Interviewer: What is the target?

Designer: A DUF2513 domain-containing protein from Paenibacillus, possibly just one domain of it. Every structure and outcome here is an unverified prediction from a structural model.

Interviewer: These are the starting sequences.

Target: MKRDMEVIIETLKFIEENNENNPKLVIKLDNQEFGLVQYNVGLMFEHGLIHATPVKVSGSRVVEYLVKGLTWEGHEFLDSVRNDNVLEKAKSLAKEKGSKLFDLPFEIIKGLAVKAAQSYFLG

Binder, 90 residues: HPLSSAAALLLKAEIARRAFSIFRTFMSRRRFYFRMRREELEELRRAGGGGRRARRRLREELEELRRIIRRIERNAAAFIAFAIILLLAV

A model of the two together, with the target as the first chain:
Amino acid sequence: MKRDMEVIIETLKFIEENNENNPKLVIKLDNQEFGLVQYNVGLMFEHGLIHATPVKVSGSRVVEYLVKGLTWEGHEFLDSVRNDNVLEKAKSLAKEKGSKLFDLPFEIIKGLAVKAAQSYFLG
Amino acid sequence: HPLSSAAALLLKAEIARRAFSIFRTFMSRRRFYFRMRREELEELRRAGGGGRRARRRLREELEELRRIIRRIERNAAAFIAFAIILLLAV
């Protein structure tokens, strides 16, 4: 299974919308395979984008995560890619260099999103 | 009093779309836990000469996964029954 930035962004939005009264949220996305979602939630947990508690079978294998909410970094990343116009501009910047935005290292994705936001809002 | 024929058809279509999406999510989760159970069973077979505590732990994990899979199957069956009843009511 691979890191999937579309799954990650969809999950960040889902958590933001559903975290107010549910501190033990299991992430399920309608059009995504459950295993792929849990793999990416695990990456988000490891990278520090979300607050979560791993659920283990007999204390050895992680089967899913109970998500409490977004971390500061999770919010910052979501806000940097939230605007569809900014996101499309960031994708265009990556395409000019022959790359898909979401195949790039995460820090480069953030940098391109910031550059795109500056171009869109500051002119 | 009753919904118009067009409104009833639109409502049925929406209920069906939502039911199908939720059912796919149940089945995707079931497939994930089935895969995990197969992996644990293979690990247990490879560890046939392993320590008694390790084999017991793996058997416990297999039983937990079986319970999870059965719960998913029951929830999916109950959901389908509910969705059918709701579609018949519209």

Where is the site?

Designer: It spans the target's loop around K28 to E33, the helical F34 and G35, and strand residues including V57, R61, V63 and E64. The binder's first helix lies across F34, V63 and R61, while its second meets V57, S58 and S60.

Interviewer: With M36L/E60R in the binder, is predicted binding tightened or loosened?

Designer: Tightened, by the look of it, so this mutant becomes the baseline. In the first helix, L36 keeps methionine's contact with target V63 but leaves target R61, which binder E40 also stops packing against. Position 60, in the second helix, only grazes target S58 either way. The contacts don't explain the gain, and neither change can claim it alone.

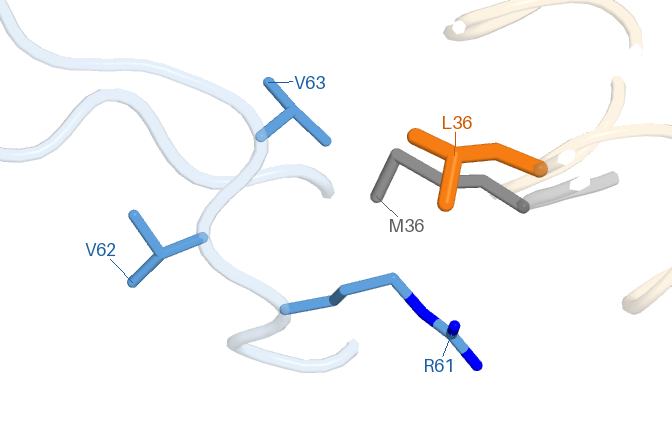
M36L near target R61, V62 and V63, with the old side chain gray, the new one orange and target residues blue. Only one of the repeated predictions is pictured each time, with dashes for its possible hydrogen bonds; the description keeps to bonds found in a majority of the models.

Interviewer: True or false: S21A/Y33Q would boost affinity.

Designer: False; predicted affinity drops sharply, so the baseline stays. In the first helix, S21 hydrogen-bonds to target D30, and Y33 rests on target V63 while hydrogen-bonding to target E64. Alanine has no hydroxyl and glutamine no ring. The model can't place this mutant reliably, and either change could be responsible.

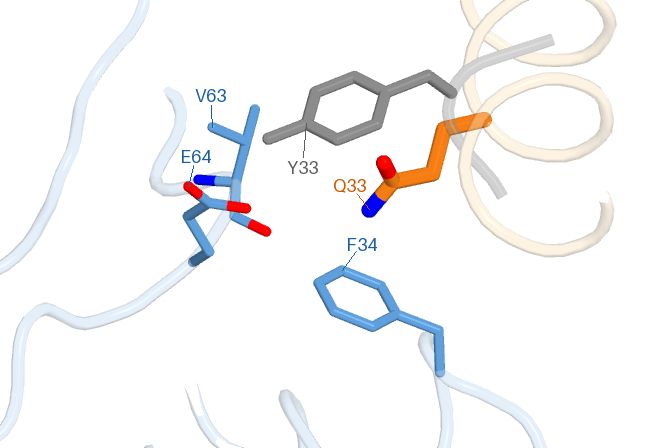
Y33Q laid onto the earlier design's pose, near target F34, V63 and E64.

Interviewer: Should Y33Q alone be considered a gain-of-binding mutant?

Designer: No, it is predicted to lose heavily, again with no dependable bound position. So this change is damaging even without S21A. Glutamine can donate a hydrogen bond, but probably can't both cover target V63 and reach target E64 as tyrosine does.

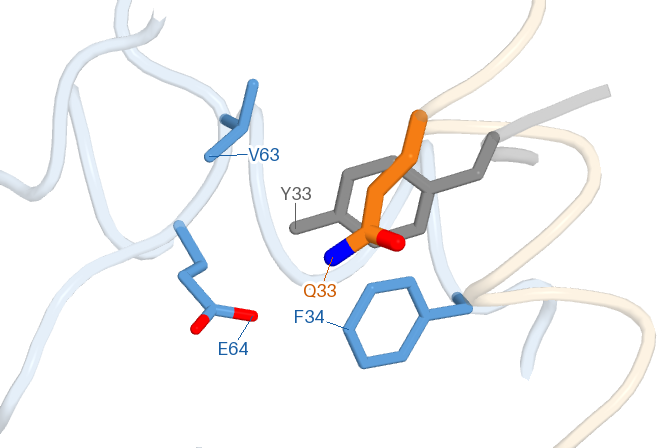
Y33Q near target F34, V63 and E64.

Interviewer: Does R57E raise, lower or preserve binding?

Designer: It lowers modelled binding greatly and leaves the placement uncertain. R57, in the second helix, has no lasting target contact, so no lost bond explains this. Reversing the charge may disturb the local electrostatics, since the binder's own E61 and E64 lie along the same helix.

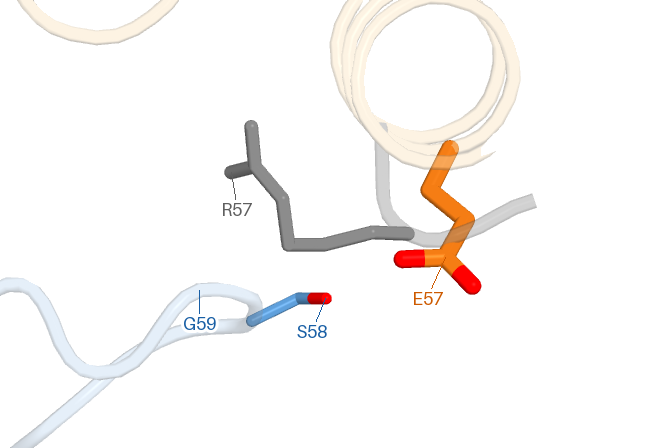
R57E near target S58 and G59.

Interviewer: Does L36Y/L65E tighten or loosen the hold?

Designer: It looks much looser in the prediction, with no trustworthy arrangement. L36 lies against target V63, and L65, in the second helix, against target V57. Tyrosine may crowd the first valine, and glutamate would put a charge beside the greasy second one. I can't separate the two effects.

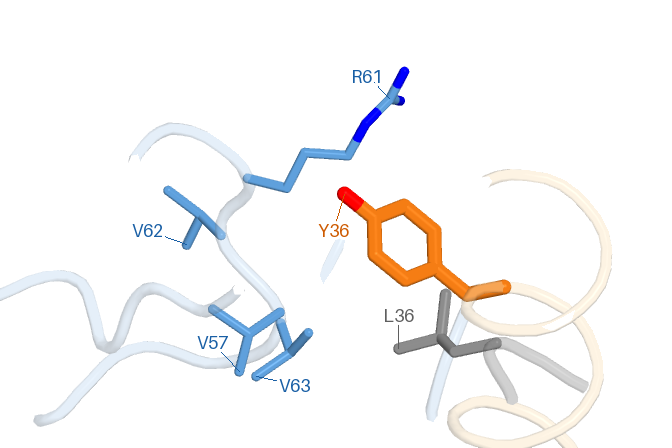
L36Y near target V57, R61, V62 and V63.

Interviewer: True or false: S28D would improve affinity.

Designer: False; computed affinity falls steeply. Binder S28, in the first helix, hydrogen-bonds to target E33 and the backbone of target F34. The mutant has no reliable fit, plausibly because aspartate removes the hydroxyl donor and sets one negative charge beside another.

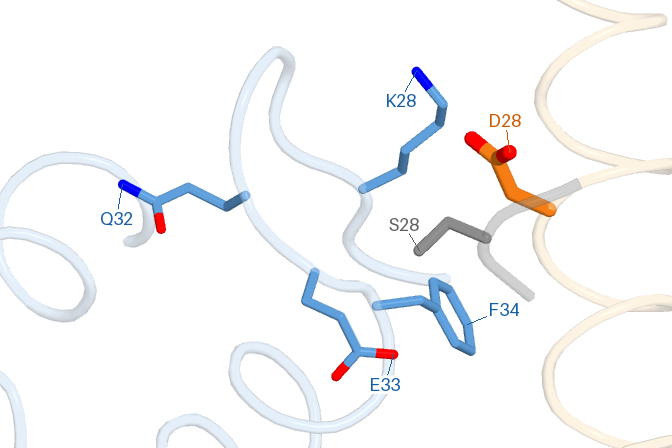
S28D near target K28, Q32, E33 and F34.

Interviewer: Would R57K count as a gain of binding?

Designer: Yes, it gains predicted binding and joins the baseline. Where arginine has no persistent partner, lysine brushes target S58 and S60. It keeps the positive charge and may sit more easily beside those serines, though such faint contacts are a thin explanation.

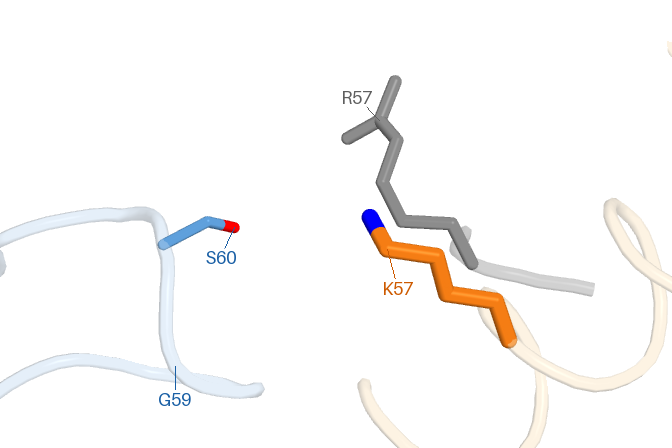
R57K near target G59 and S60.

Interviewer: Is binding raised, lowered or preserved by T25F?

Designer: Raised, the model says, and we carry it forward. In the first helix, threonine packs against target K28 only, whereas phenylalanine also reaches target F34. The larger ring probably helps by bridging the lysine's hydrocarbon stem and the target's own ring. A close approach between two positive charges, binder R29 and target K28, also disappears.

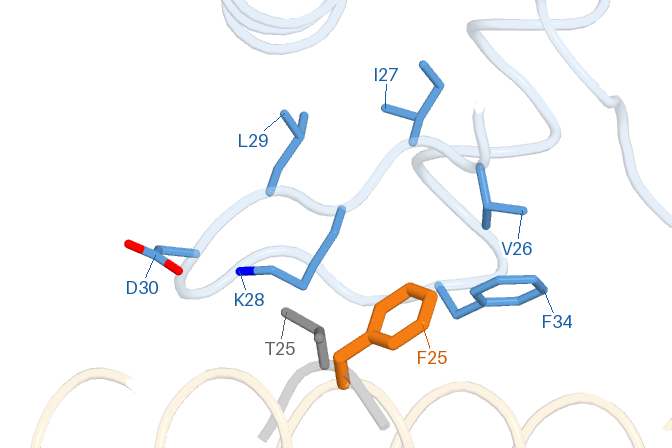
T25F near target V26, I27, K28, L29, D30 and F34.

Interviewer: With S28T/R29I, is binding tighter or looser?

Designer: Far looser, as predicted, and the binder has no convincing placement. Threonine keeps a hydroxyl but adds a methyl where serine bonds to target E33 and F34. Next door, R29 leans on target F34 and forms a salt bridge with target E64, which isoleucine can't do. Either change might account for the loss.

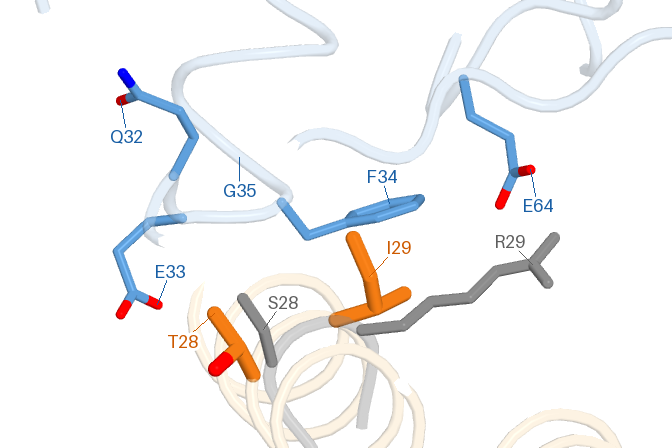
S28T/R29I laid onto the earlier design's pose, near target Q32, E33, F34, G35 and E64.

Interviewer: True or false: K57R would boost affinity.

Designer: False; predicted affinity stays about level, and lysine remains. A light touch on target S60 gives way to one on target S58. With F25 present, lysine's earlier advantage doesn't show, so keeping the positive charge probably matters more than which residue carries it.

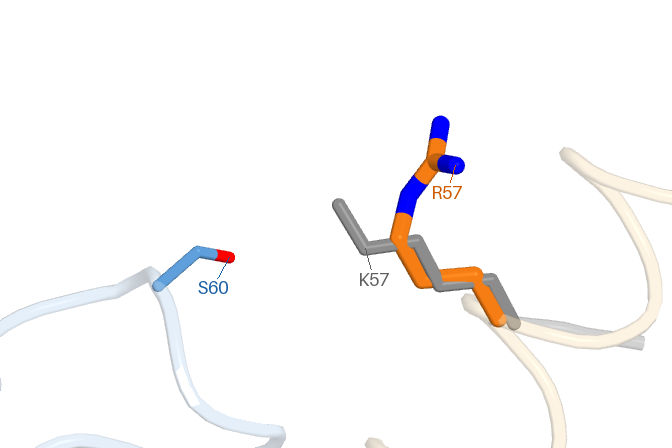
K57R near target S60.

Interviewer: Should F32V/E39A be considered a gain-of-binding mutant?

Designer: No, the expected loss is large, and no bound position is credible. Both residues sit in the first helix. F32 covers target F34, G35 and V63, a span valine is probably too short for, and alanine gives up E39's salt bridge to target R61. Their shares of the loss are unknown.

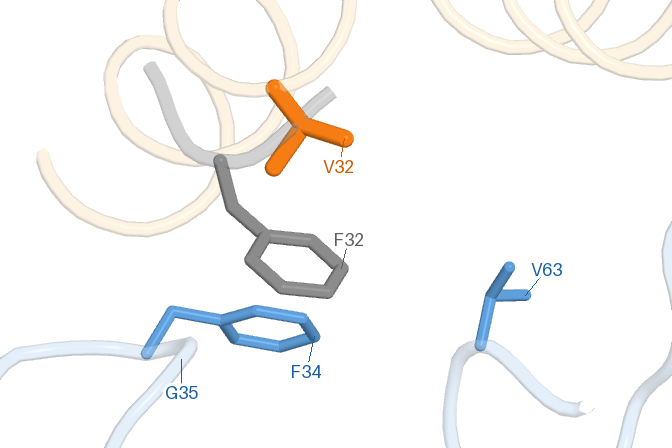
F32V laid onto the earlier design's pose, near target F34, G35 and V63.

Interviewer: Does L36V raise, lower or preserve binding?

Designer: It lowers predicted binding a great deal. Valine still touches target V63, but the salt bridge to target R61 moves from binder E40 to E43, and binder E61 and E64 stop packing against target V57. A shorter side chain, branched near the backbone, may shift how both helices sit. Being hydrophobic doesn't seem to be enough here.

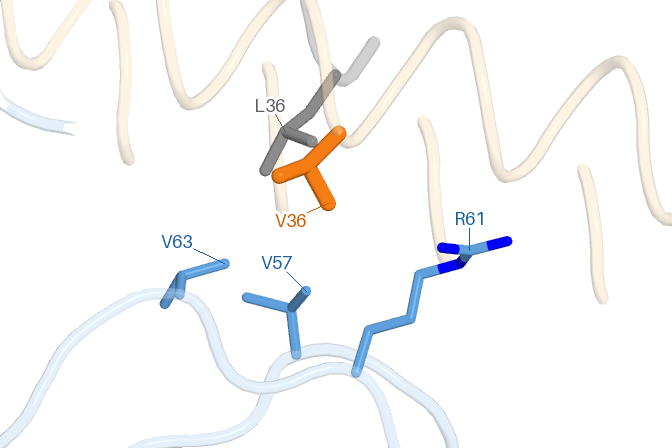
L36V near target V57, R61 and V63.

Interviewer: With R29K, is binding tightened or loosened?

Designer: Seemingly neither, in the model, so arginine stays. Lysine keeps both the packing against target F34 and the salt bridge to target E64. A long stem ending in a positive charge appears to serve in either form.

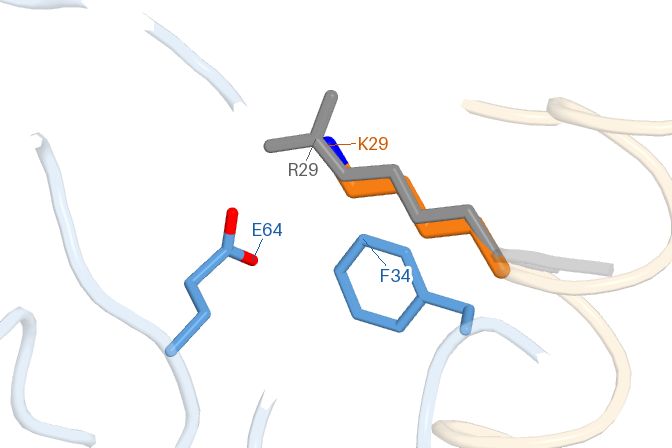
R29K near target F34 and E64.

Interviewer: True or false: H1G would increase affinity.

Designer: False; computed affinity hardly moves, and the change isn't kept. Neither residue at the binder's looped tip holds on to the target. Elsewhere, binder E39 loses its salt bridge to target R61, which suggests that this particular pairing is dispensable.

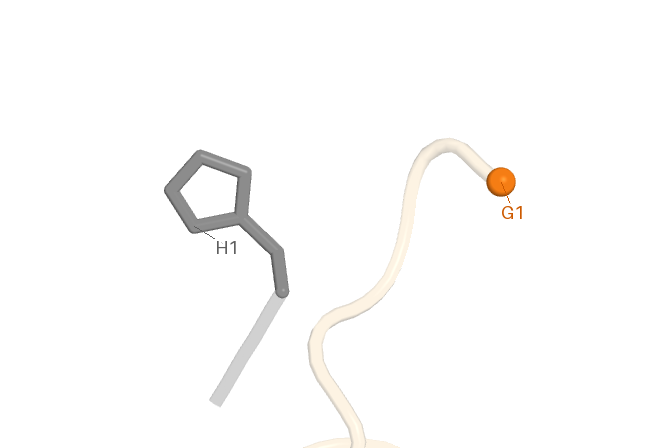
H1G, with the old binder laid onto the new pose and no target residue close enough to draw.

Interviewer: Is S28L a gain-of-binding mutant?

Designer: No, it loses much of its predicted binding. Leucine can't make serine's hydrogen bonds and only skims target F34. Binder S21 lets go of target D30, binder F32 leaves target V63, and binder R35 replaces R31 as the salt-bridge partner of target E33. With the aspartate result, this suggests a snug spot suited to a small, neutral hydrogen-bonding side chain.

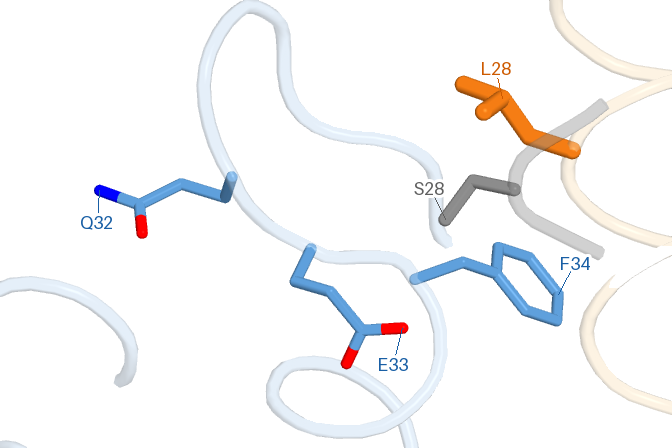
S28L near target Q32, E33 and F34.

Interviewer: Does R29G raise, lower or preserve binding?

Designer: It lowers it drastically in the prediction, leaving no reliable placement. Glycine offers neither a stem for target F34 nor a charge for target E64, both of which lysine supplies. Its flexibility may also weaken the helix.

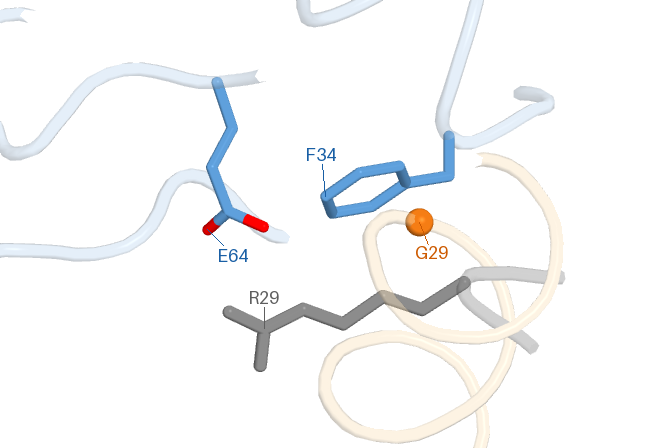
R29G laid onto the earlier design's pose, near target F34 and E64.

Interviewer: With F32Y/E40V, is binding tightened or loosened?

Designer: Tightened, by the model's account, and both changes are kept. Y32 retains the ring's contacts with target F34, G35 and V63, and adds a hydrogen bond to the V63 backbone. Further along the first helix, V40 packs against target R61 in place of glutamate's salt bridge.

The surroundings adjust too. Binder E43 replaces E39 in pairing with target R61, binder E61 shifts its packing from target S58 to R61, and binder Y33 now also rests against target E64. The new hydrogen bond is an appealing explanation, but neither change is tested alone.

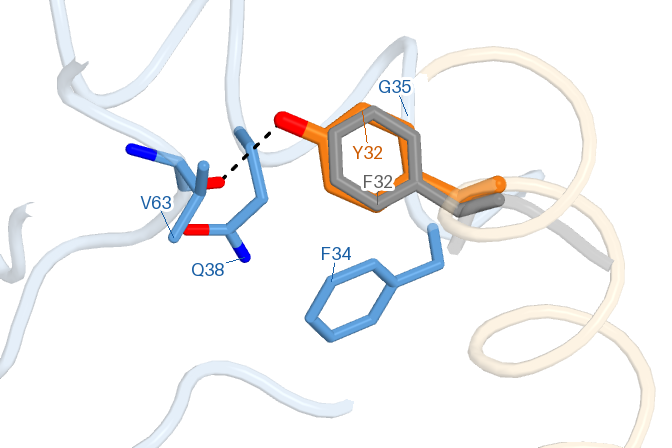
F32Y near target F34, G35, Q38 and V63.

Interviewer: Which design comes out best overall?

Designer: That one, carrying T25F/F32Y/M36L/E40V/R57K/E60R. It is predicted to bind far better than the start, with a confidently modelled interface.

Its sequence is: HPLSSAAALLLKAEIARRAFSIFRFFMSRRRYYFRLRREVLEELRRAGGGGRRARRKLRRELEELRRIIRRIERNAAAFIAFAIILLLAV

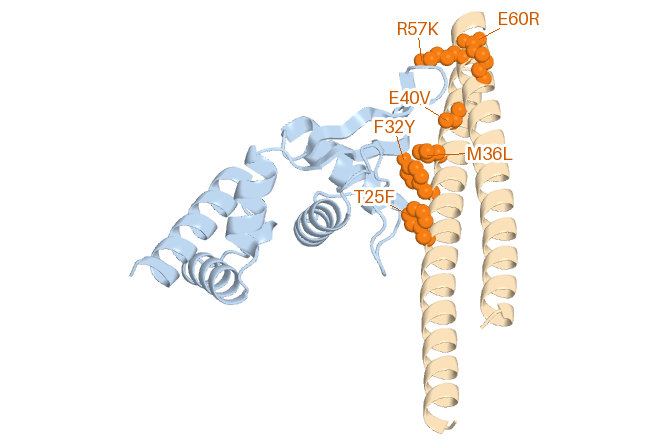
The whole final complex, with the target pale blue, the binder pale orange and side chains that differ from the start as orange spheres.

Interviewer: What does this target want from a binder?

Designer: The predictions favor a first helix that covers target F34 and V63 with rings: phenylalanine at binder position 25, an aromatic at 32 and tyrosine at 33, with leucine at 36 beside them. The tyrosines in the best design also hydrogen-bond to target E64 and the V63 backbone. Binder position 28 suits serine, bonding to target E33 and the F34 backbone, while 29 takes arginine or lysine for target E64.

Around that core, binder S21, R24 and R31 make polar contacts with the target's K28 to E33 loop. Target R61 meets binder V40, E43 and E61, and its salt-bridge partners seem able to vary. The second helix covers target V57 and favors a positive residue at binder position 57.

The predictions argue against acidic residues at binder positions 28 and 57, leucine at 28, glycine at 29, glutamine at 33 and valine at 36. Shrinking 32 or charging 65 also looks risky, though each appears only alongside another change.